# Reading a Nanobody Interface, One Mutation at a Time

The target is a TIGR00725 family protein from Bacillota, and the binder is a nanobody. Every structure here, and every rise, fall or tie in predicted binding, comes from computation; nothing has been measured.

Target sequence: MKIMIAGAWDETNENLLSSAFQIAKVAAEKKHIIITGGGTGIPNSATHGALAVNGISIAYSNEGHCEGGHEPATFRVATEMGWDGRSVLAVKSSDLLIVIGGCNGTLNEITLAYLNNIPIWVLEDSSEMICRLKNFLYEGKYIDKRKNVEIEFFNSAQSMIEKLNSKNILQN

Starting nanobody: QVQLVESGGGLVQAGGSLRLSCAASGFTVKKKQLYWYRQAPGKEREWVAAILDEGDETEYADSVKGRFTISRDNAKNTVYLQMNSLKPEDTAVYYCYVDDGKDYWGQGTQVTVSA

Computed backbone of the complex, before any changes:
């Protein structure tokens, strides 16, 4: 699968950063491809998790091909589409969205995944936005009554890792 | 200001050992994800080792597994790379790296391994 790991570029909570590293590492061990928006914070930690096991990662950069800082991903896609346009490409390229914290940019990615019937896994209580989102949901798991996909909440990185190790990752 | 200063590089014969140090200022190395990278002549910079948050879990590139050890000393605010069984292929400039909302690199320290 192609698994996008989303969260804040300016994340400083070491437990969340470690969670991104370990989740990406386990996913890459299972031969999944790691997708991020590139840059610092959660994306950077996830990319290094994939590197730790010689995994494949793809960073969808908001910048052009001649710009940007260090990007350790296996492949870098220079979109030049801005923050929001890049997110469309990254999300729609993915088979699963994993969310670890984040703010409005991550909420945009959650709604993009929902609109495209891409499964969504969320680390519970990982940011204020995530806490508020949980209270917003129809029946505690859908963005609206169309019920496109269930937003699945995990109370720990370990519980996500356990599901990544299961045979039926995308069980409805 | 975040600063990283590497030291401990030098010339060593194949099979030898070196310990690199990365002295940090402007942030505390405790609980930080910290990395060593290296760049050989004519090659792109490549990841070598990582030390994770409070648990001090470590990860290594396949090319150095079993030979290199990353560690930290919180009292000295310093990260180390112990390099054993050195090979000519390990010849590179070694960089300490941290992501503290921005990419911070040291200036690097040269390691040269002679046959």
């Amino acid at each position: 699968m192609k698994i996008m790991i989303a969260g804040a570029w300016d994340e400083t909570n070491e437990n969340l950063l470690s969670s991104a590293f370990q989740i990406a590492k386990v996913a890459a061990e299972k031969k999944h491809i790691i997708i991020t928006g590139g840059g610092t914070g959660i994306p950077n930690s996830a990319t290094h998790g994939a590197l730790a096991v010689n995994g494949i990662s793809i960073a969808y950069s908001n910048e052009g091909h001649c710009e940007g800082g260090h990007e350790p991903a296996t492949f870098r896609v220079a979109t030049e589409m801005g923050w929001d346009g890049r997110s469309v490409l990254a999300v729609k390229s993915s088979d699963l969205l994993i969310v670890i914290g984040g703010c409005n940019g991550t909420l945009n990615e959650i709604t993009l995944a929902y609109l495209n019937n891409i499964p969504i896994w969320v680390l519970e209580d990982s940011s204020e936005m995530i806490c508020r989102l949980k209270n917003f949901l129809y029946e505690g798991k859908y963005i609206d009554k169309r019920k496109n996909v269930e937003i699945e909440f995990f109370n720990s990185a370990q519980s996500m890792i356990e599901k990544l190790n299961s045979k039926n990752i995308l069980q409805n | 200001q975040v600063q990283l200063v590497e030291s401990g590089g030098g010339l060593v014969q194949a099979g030898g050992s070196l310990r690199l140090s990365c002295a940090a200022s402007g942030f505390t190395v405790k609980k930080k994800q910290l990395y060593w990278y290296r760049q050989a002549p004519g090659k792109e910079r490549e990841w070598v080792a990582a030390i994770l948050d409070e648990g001090d879990e470590t990860e290594y590139a396949d090319s150095v597994k079993g030979r290199f050890t990353i560690s930290r000393d919180n009292a000295k605010n310093t990260v180390y790379l112990q390099m054993n069984s050195l090979k000519p292929e390990d010849t590179a400039v070694y960089y300490c790296y941290v992501d503290d909302g921005k990419d911070y690199w040291g200036q690097g320290t040269q390691v040269t391994v002679s046959a």

Residues are numbered sequentially along each chain, not by an antibody scheme. Mutations are always in the nanobody.

## The site

The nanobody sits on two target helices and their neighboring loops. One helix offers Glu14, Leu17, Ser18, Phe21 and Lys25; the other offers Asn44, His48, Leu51 and Ala52. Thr40, Gly41 and Gly69 lie in loops at the edge. The surface is therefore mixed: acidic at Glu14, greasy around Leu17 and Phe21, polar near Asn44.

All three binding loops (CDRs) take part. The starting design is the first template, and a mutant replaces it only if it ranks higher.

## CDR1 beside Glu14

Problem: Can CDR1 and CDR3 each give up a lysine? This mutant combines lysine 32 to asparagine with lysine 102 to threonine. In the template, Lys32 forms a salt bridge with the target's Glu14, while Lys102 only grazes Thr40.

Solution: Predicted binding is far weaker, and the template stays. The model finds no reliable placement for the mutant, so its new contacts can't be read. Losing the positive charge opposite Glu14 may contribute, but the two mutations aren't separated.

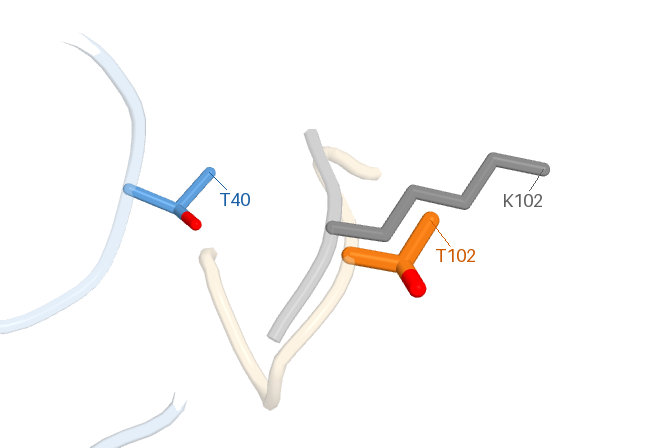
Lysine 102 to threonine near target Thr40, with the old side chain gray, the new one orange and the target blue; the mutant is laid onto the earlier pose. These views use one predicted model apiece and draw its polar contacts as dashes; only those that persist from model to model count as bonds in the text.

Problem: Does position 32 need lysine itself, or just a positive charge? Lysine 32 to arginine, made alone, keeps the charge but changes the shape of the group that pairs with Glu14.

Solution: The mutant ranks far lower, so the template is unchanged. Arg32 holds no lasting contact with the target, and the binder's Asp53 now lies near Glu14, like charge facing like. The larger arginine head group probably fits poorly here.

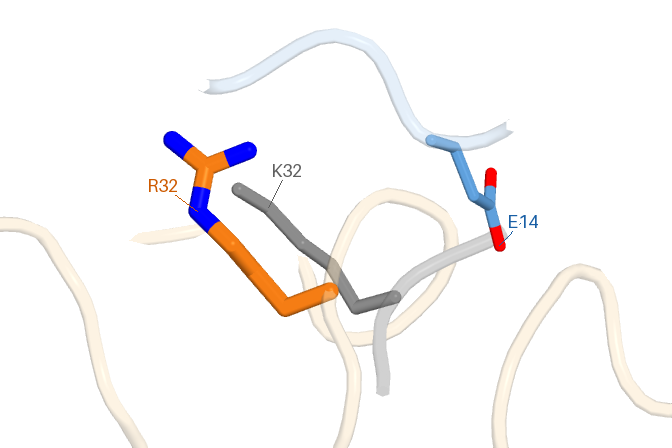
Lysine 32 to arginine, with target Glu14.

## CDR2 and CDR3 across the helices

Problem: Can the start of CDR2 carry a charge? The mutation is alanine 50 to aspartate. Ala50 is small and lies at the edge of contact with the target's Phe21.

Solution: The mutation is predicted to be deleterious, and the template holds. The nanobody shifts to a different pose, in which Asp50 just reaches Cys66 and Gly68. A likely reason is that a charged group is poorly suited to a place beside an aromatic ring.

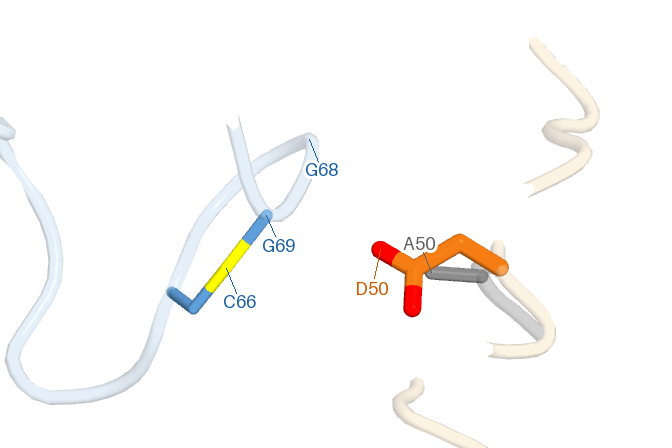
Alanine 50 to aspartate near target Cys66, Gly68 and Gly69, with the old binder laid onto the new pose.

Problem: How much does the tyrosine in CDR3 matter? Tyrosine 97 to serine keeps a hydroxyl but removes the ring. Tyr97 hydrogen-bonds to the target's Asn44.

Solution: Computed binding goes down, and the template stays. Ser97 loses the Asn44 bond and makes only a marginal contact with His48. The salt bridge from Lys32 to Glu14 disappears too. Serine is probably too short to do tyrosine's job.

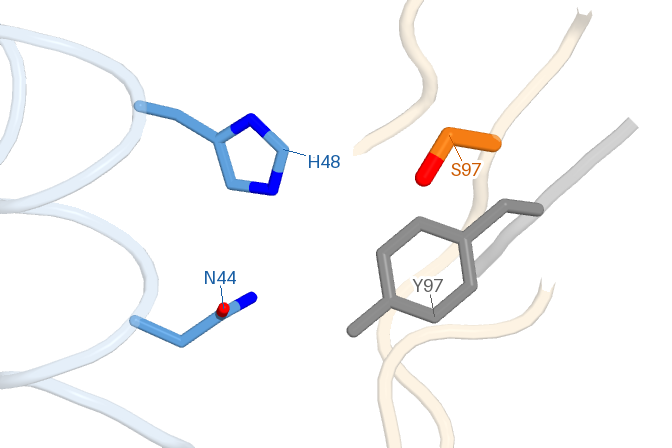
Tyrosine 97 to serine, with target Asn44 and His48.

Problem: Can CDR1 lose an aromatic ring while CDR2 gains one? The mutant pairs tyrosine 35 to asparagine with aspartate 53 to tyrosine. Tyr35 packs against the target's His48; Asp53 touches Glu14 and Ser18 and hydrogen-bonds to Ser18.

Solution: This is expected to be a much weaker binder, and it is not carried forward. No trustworthy pose emerges. Losing the ring beside His48 and crowding Ser18 are both plausible causes, and the pair can't tell them apart.

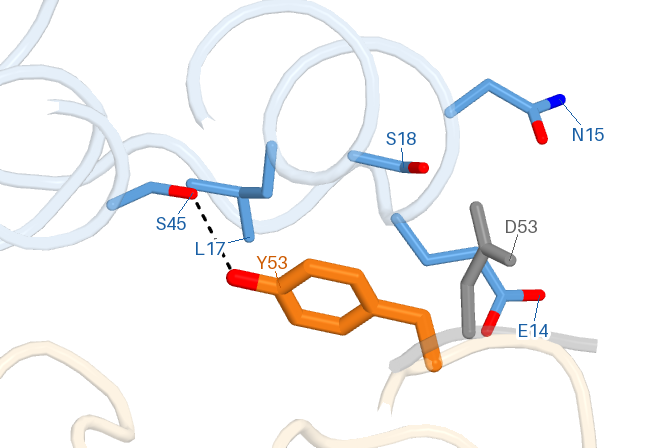
Aspartate 53 to tyrosine near target Glu14, Ser18 and neighboring residues.

Problem: Are two acidic residues replaceable by neutral polar ones? Here glutamate 59 to asparagine joins aspartate 99 to serine. Glu59 forms a salt bridge with the target's Lys25 and packs on Phe21 and Ala52. Asp99 hydrogen-bonds to Asn44 and to the backbone of Gly41.

Solution: The mutant ranks far lower, leaving the template as it was. Its placement is too uncertain to interpret. Giving up the charge opposite Lys25 is one likely cost, though the share of each mutation is unknown.

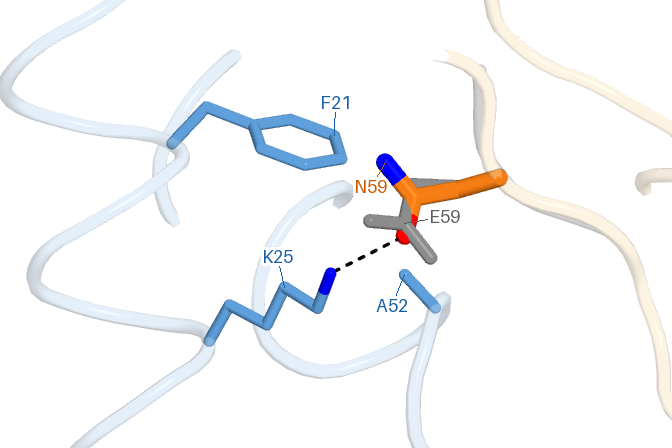
Glutamate 59 to asparagine, with target Phe21, Lys25 and Ala52.

## CDR1 over Leu17

Problem: Should position 33 be polar or greasy? Glutamine 33 to leucine is made alone. Gln33 packs on the target's Leu17 and hydrogen-bonds to its backbone and to Ser45.

Solution: Predicted binding is stronger, and Leu33 enters the template. The hydrogen bonds go, while Leu33 packs on Leu17 and Ser18. A greasy side chain probably suits Leu17 better, enough to outweigh the lost polar contacts.

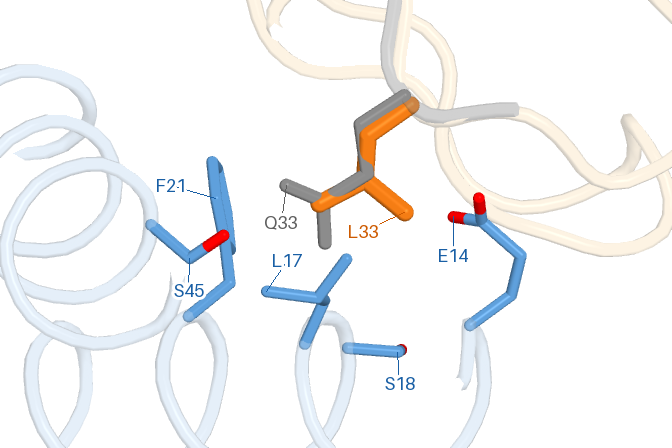
Glutamine 33 to leucine, with target Leu17, Ser18 and nearby residues.

## CDR3 and the tip of CDR2

Problem: What if Tyr97 shrinks further in the new template? Tyrosine 97 to alanine comes with lysine 102 to threonine. Tyr97 still bonds to the target's Asn44, and Lys102 still only skims Thr40.

Solution: Computed binding drops sharply, and the template keeps both residues. The mutant has no dependable pose. Alanine can't supply the hydrogen bond to Asn44, which may be part of the loss.

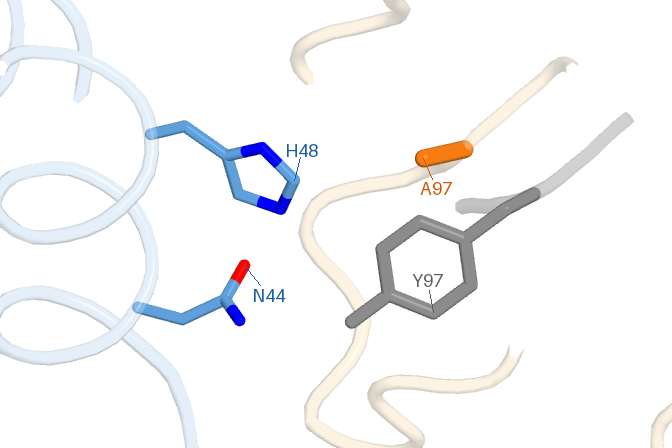
Tyrosine 97 to alanine, with target Asn44 and His48.

Problem: Can charge be rearranged around the target's acidic residues? Aspartate 53 to asparagine is combined with glycine 101 to lysine. Asp53 hydrogen-bonds to Ser18; Gly101 lies at the margin of Trp9 and Thr40.

Solution: The mutant is expected to be a stronger binder, and both mutations join the template. Asn53 keeps the bond to Ser18, and Lys101 packs on Asp10. Lys32 loses its contacts with Glu14, so not everything improves. Less negative charge near Glu14 and a positive one near Asp10 both make sense, but neither can claim the gain alone.

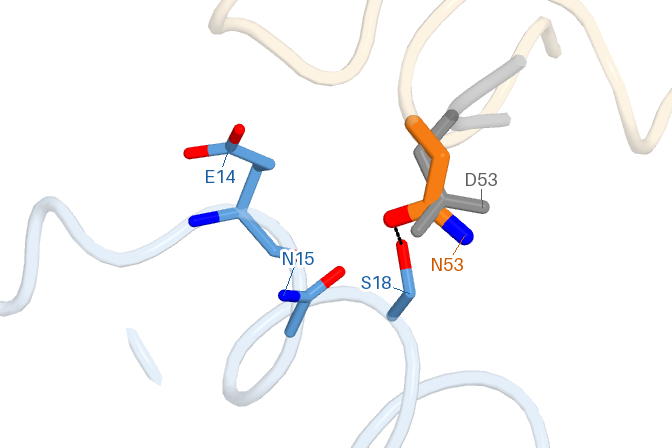
Aspartate 53 to asparagine, with target Glu14, Asn15 and Ser18.

Problem: Would two rings serve CDR3 better than two charges? The mutations are aspartate 99 to histidine and lysine 101 to tyrosine. Asp99 packs on the target's Thr40 and Asn44 and bonds to the Gly41 backbone; Lys101 packs on Asp10.

Solution: The combination is predicted to be strongly deleterious, and the template stays. The model can't place it with confidence. Replacing compact Asp99 with a bulkier ring could disturb its contacts, but Lys101 changes as well.

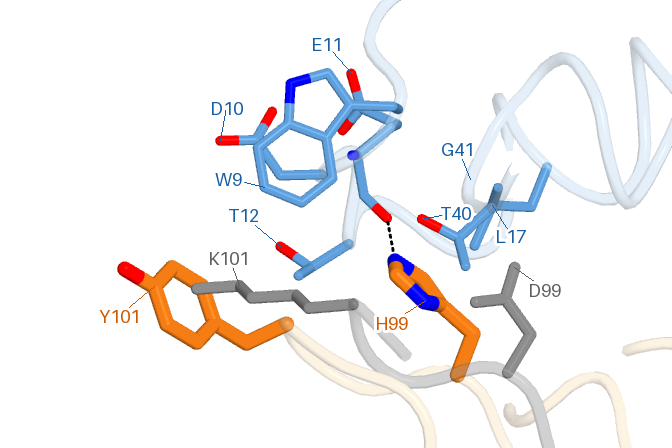
Aspartate 99 to histidine and lysine 101 to tyrosine, near target Asp10, Thr40 and Gly41.

## The outer parts of the loops

Problem: Can Lys31 reach Glu14 better as arginine? Lysine 31 to arginine is a single mutation, and Lys31 has only slight contact with the target's Thr12 and Glu14.

Solution: The mutation is predicted to be about neutral, so Lys31 stays. Arg31 does form a salt bridge with Glu14, yet the ranking hardly moves. The contacts don't show what offsets it.

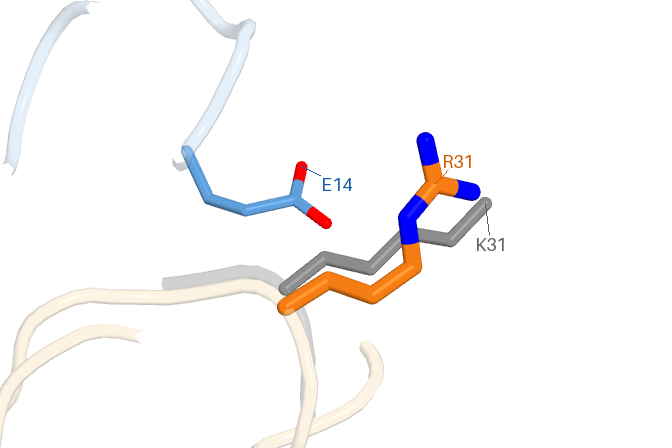
Lysine 31 to arginine, with target Glu14.

Problem: Can Tyr35 become acidic while Asp99 becomes greasy? The mutant carries tyrosine 35 to glutamate and aspartate 99 to valine. Tyr35 packs on the target's His48; Asp99 touches Thr40 and Asn44 and bonds to the Gly41 backbone.

Solution: Predicted binding is far weaker, and neither mutation is kept. No clear pose is found. Valine can't make the side-chain hydrogen bond to Gly41, a likely but not isolated part of the loss.

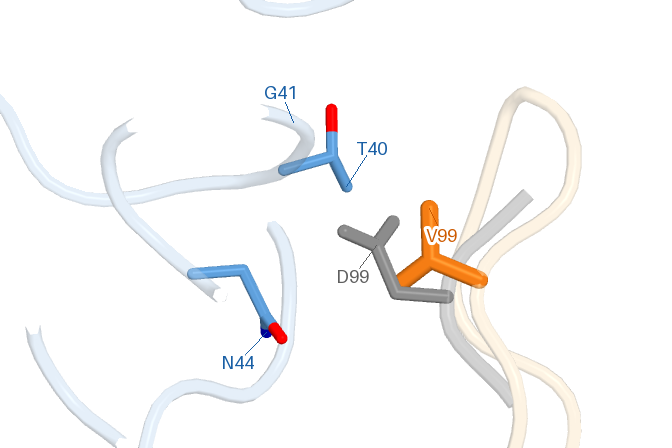
Aspartate 99 to valine near target Thr40, Gly41 and Asn44, with the mutant laid onto the earlier pose.

Problem: Does a residue that touches nothing matter? Glycine 55 to aspartate changes a CDR2 position with no lasting target contact.

Solution: The mutant ranks higher, and Asp55 joins the template. Asp55 itself still touches nothing. Elsewhere, Lys32 regains its salt bridge with Glu14 and Asn53 packs on Ser18, while Glu57 loses its bond to Gln22. The benefit looks indirect, and the contacts don't settle its cause.

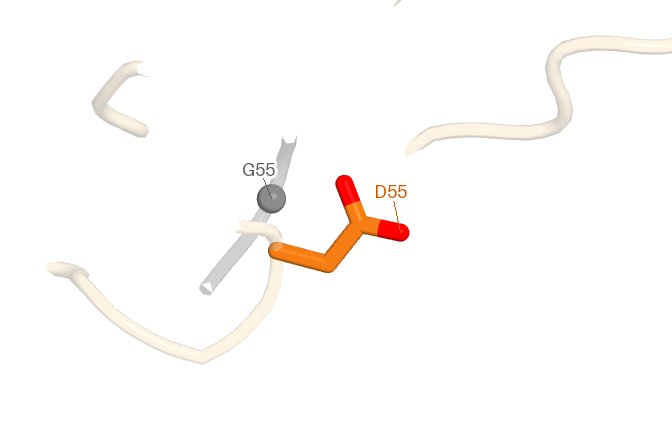
Glycine 55 to aspartate, with no target residue close enough to be drawn.

Problem: Is a longer acid better at position 103? The mutation is aspartate 103 to glutamate. Asp103 packs on the target's Gly69 and hydrogen-bonds to its backbone.

Solution: Computed binding is essentially unchanged, so Asp103 remains. Glu103 packs on His70 instead, and Tyr97 gains packing on His48. The new contacts may simply balance the lost ones.

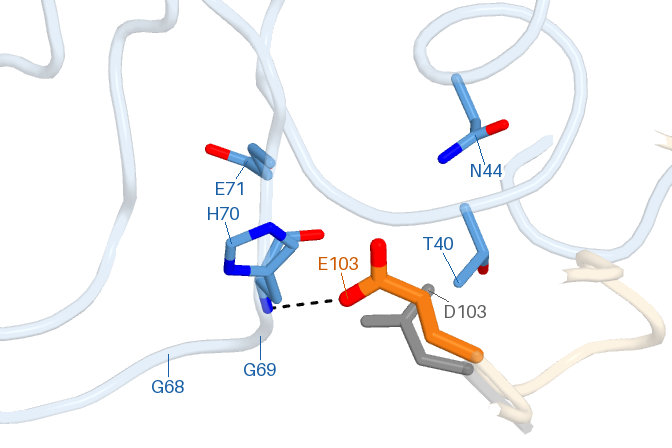
Aspartate 103 to glutamate, with target Gly69, His70 and nearby residues.

## Tyr35 and Leu52 over the helices

Problem: Can both side chains be trimmed together? Tyrosine 35 to histidine is paired with leucine 52 to valine. Tyr35 packs on the target's His48, and Leu52 on Phe21 and Gln22.

Solution: The mutant is expected to be a weaker binder, and the template stands. His35 still packs on His48 and Val52 on Phe21, but Leu33 moves off Leu17 and Ser18. The smaller side chains may fill the site less well; which one matters more is unknown.

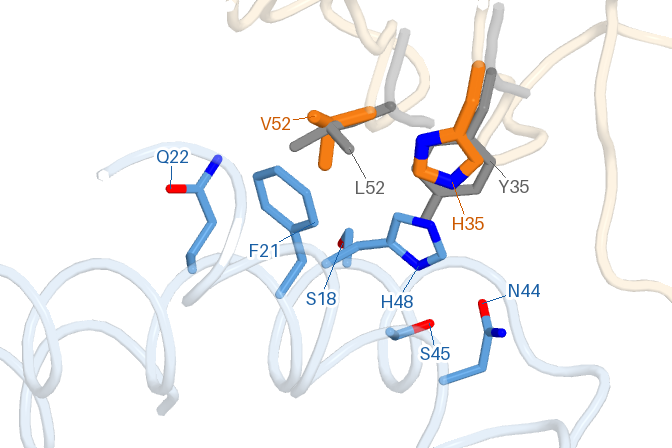
Leucine 52 to valine and tyrosine 35 to histidine, near target Phe21, Gln22 and His48.

## The final design

The last template is the overall best. It carries glutamine 33 to leucine, aspartate 53 to asparagine, glycine 101 to lysine and glycine 55 to aspartate, and is predicted to bind far more strongly than the start.

Final nanobody: QVQLVESGGGLVQAGGSLRLSCAASGFTVKKKLLYWYRQAPGKEREWVAAILNEDDETEYADSVKGRFTISRDNAKNTVYLQMNSLKPEDTAVYYCYVDDKKDYWGQGTQVTVSA

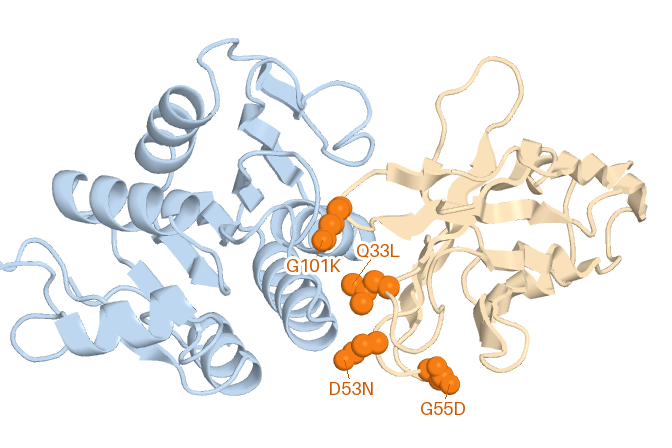
The whole final complex, with the target pale blue, the nanobody pale orange and the changed side chains as orange spheres.

## What this target wants from a binder

The predictions favor matching each patch in kind. Opposite the target's Glu14, they favor lysine at position 32; arginine alone is much worse. Over Leu17, they favor a greasy leucine at 33. Tyrosine looks best at 97, where serine alone already costs predicted binding, and probably at 35, though every change there came with a partner.

Acids also have their places. Glu59 faces Lys25, and Asp99 reaches Gly41 and Asn44; replacements at both do badly, but only in pairs. Asn53 with Lys101 is favored as a pair beside Ser18 and Asp10. Asp55 helps without touching the target, for reasons that remain unclear.

Positions 31 and 103 tolerate a swap that keeps the charge. What the predictions advise against is an acid at 50, near Phe21, and, more tentatively, trimming Leu52 or replacing Asp99 with a neutral or bulkier side chain.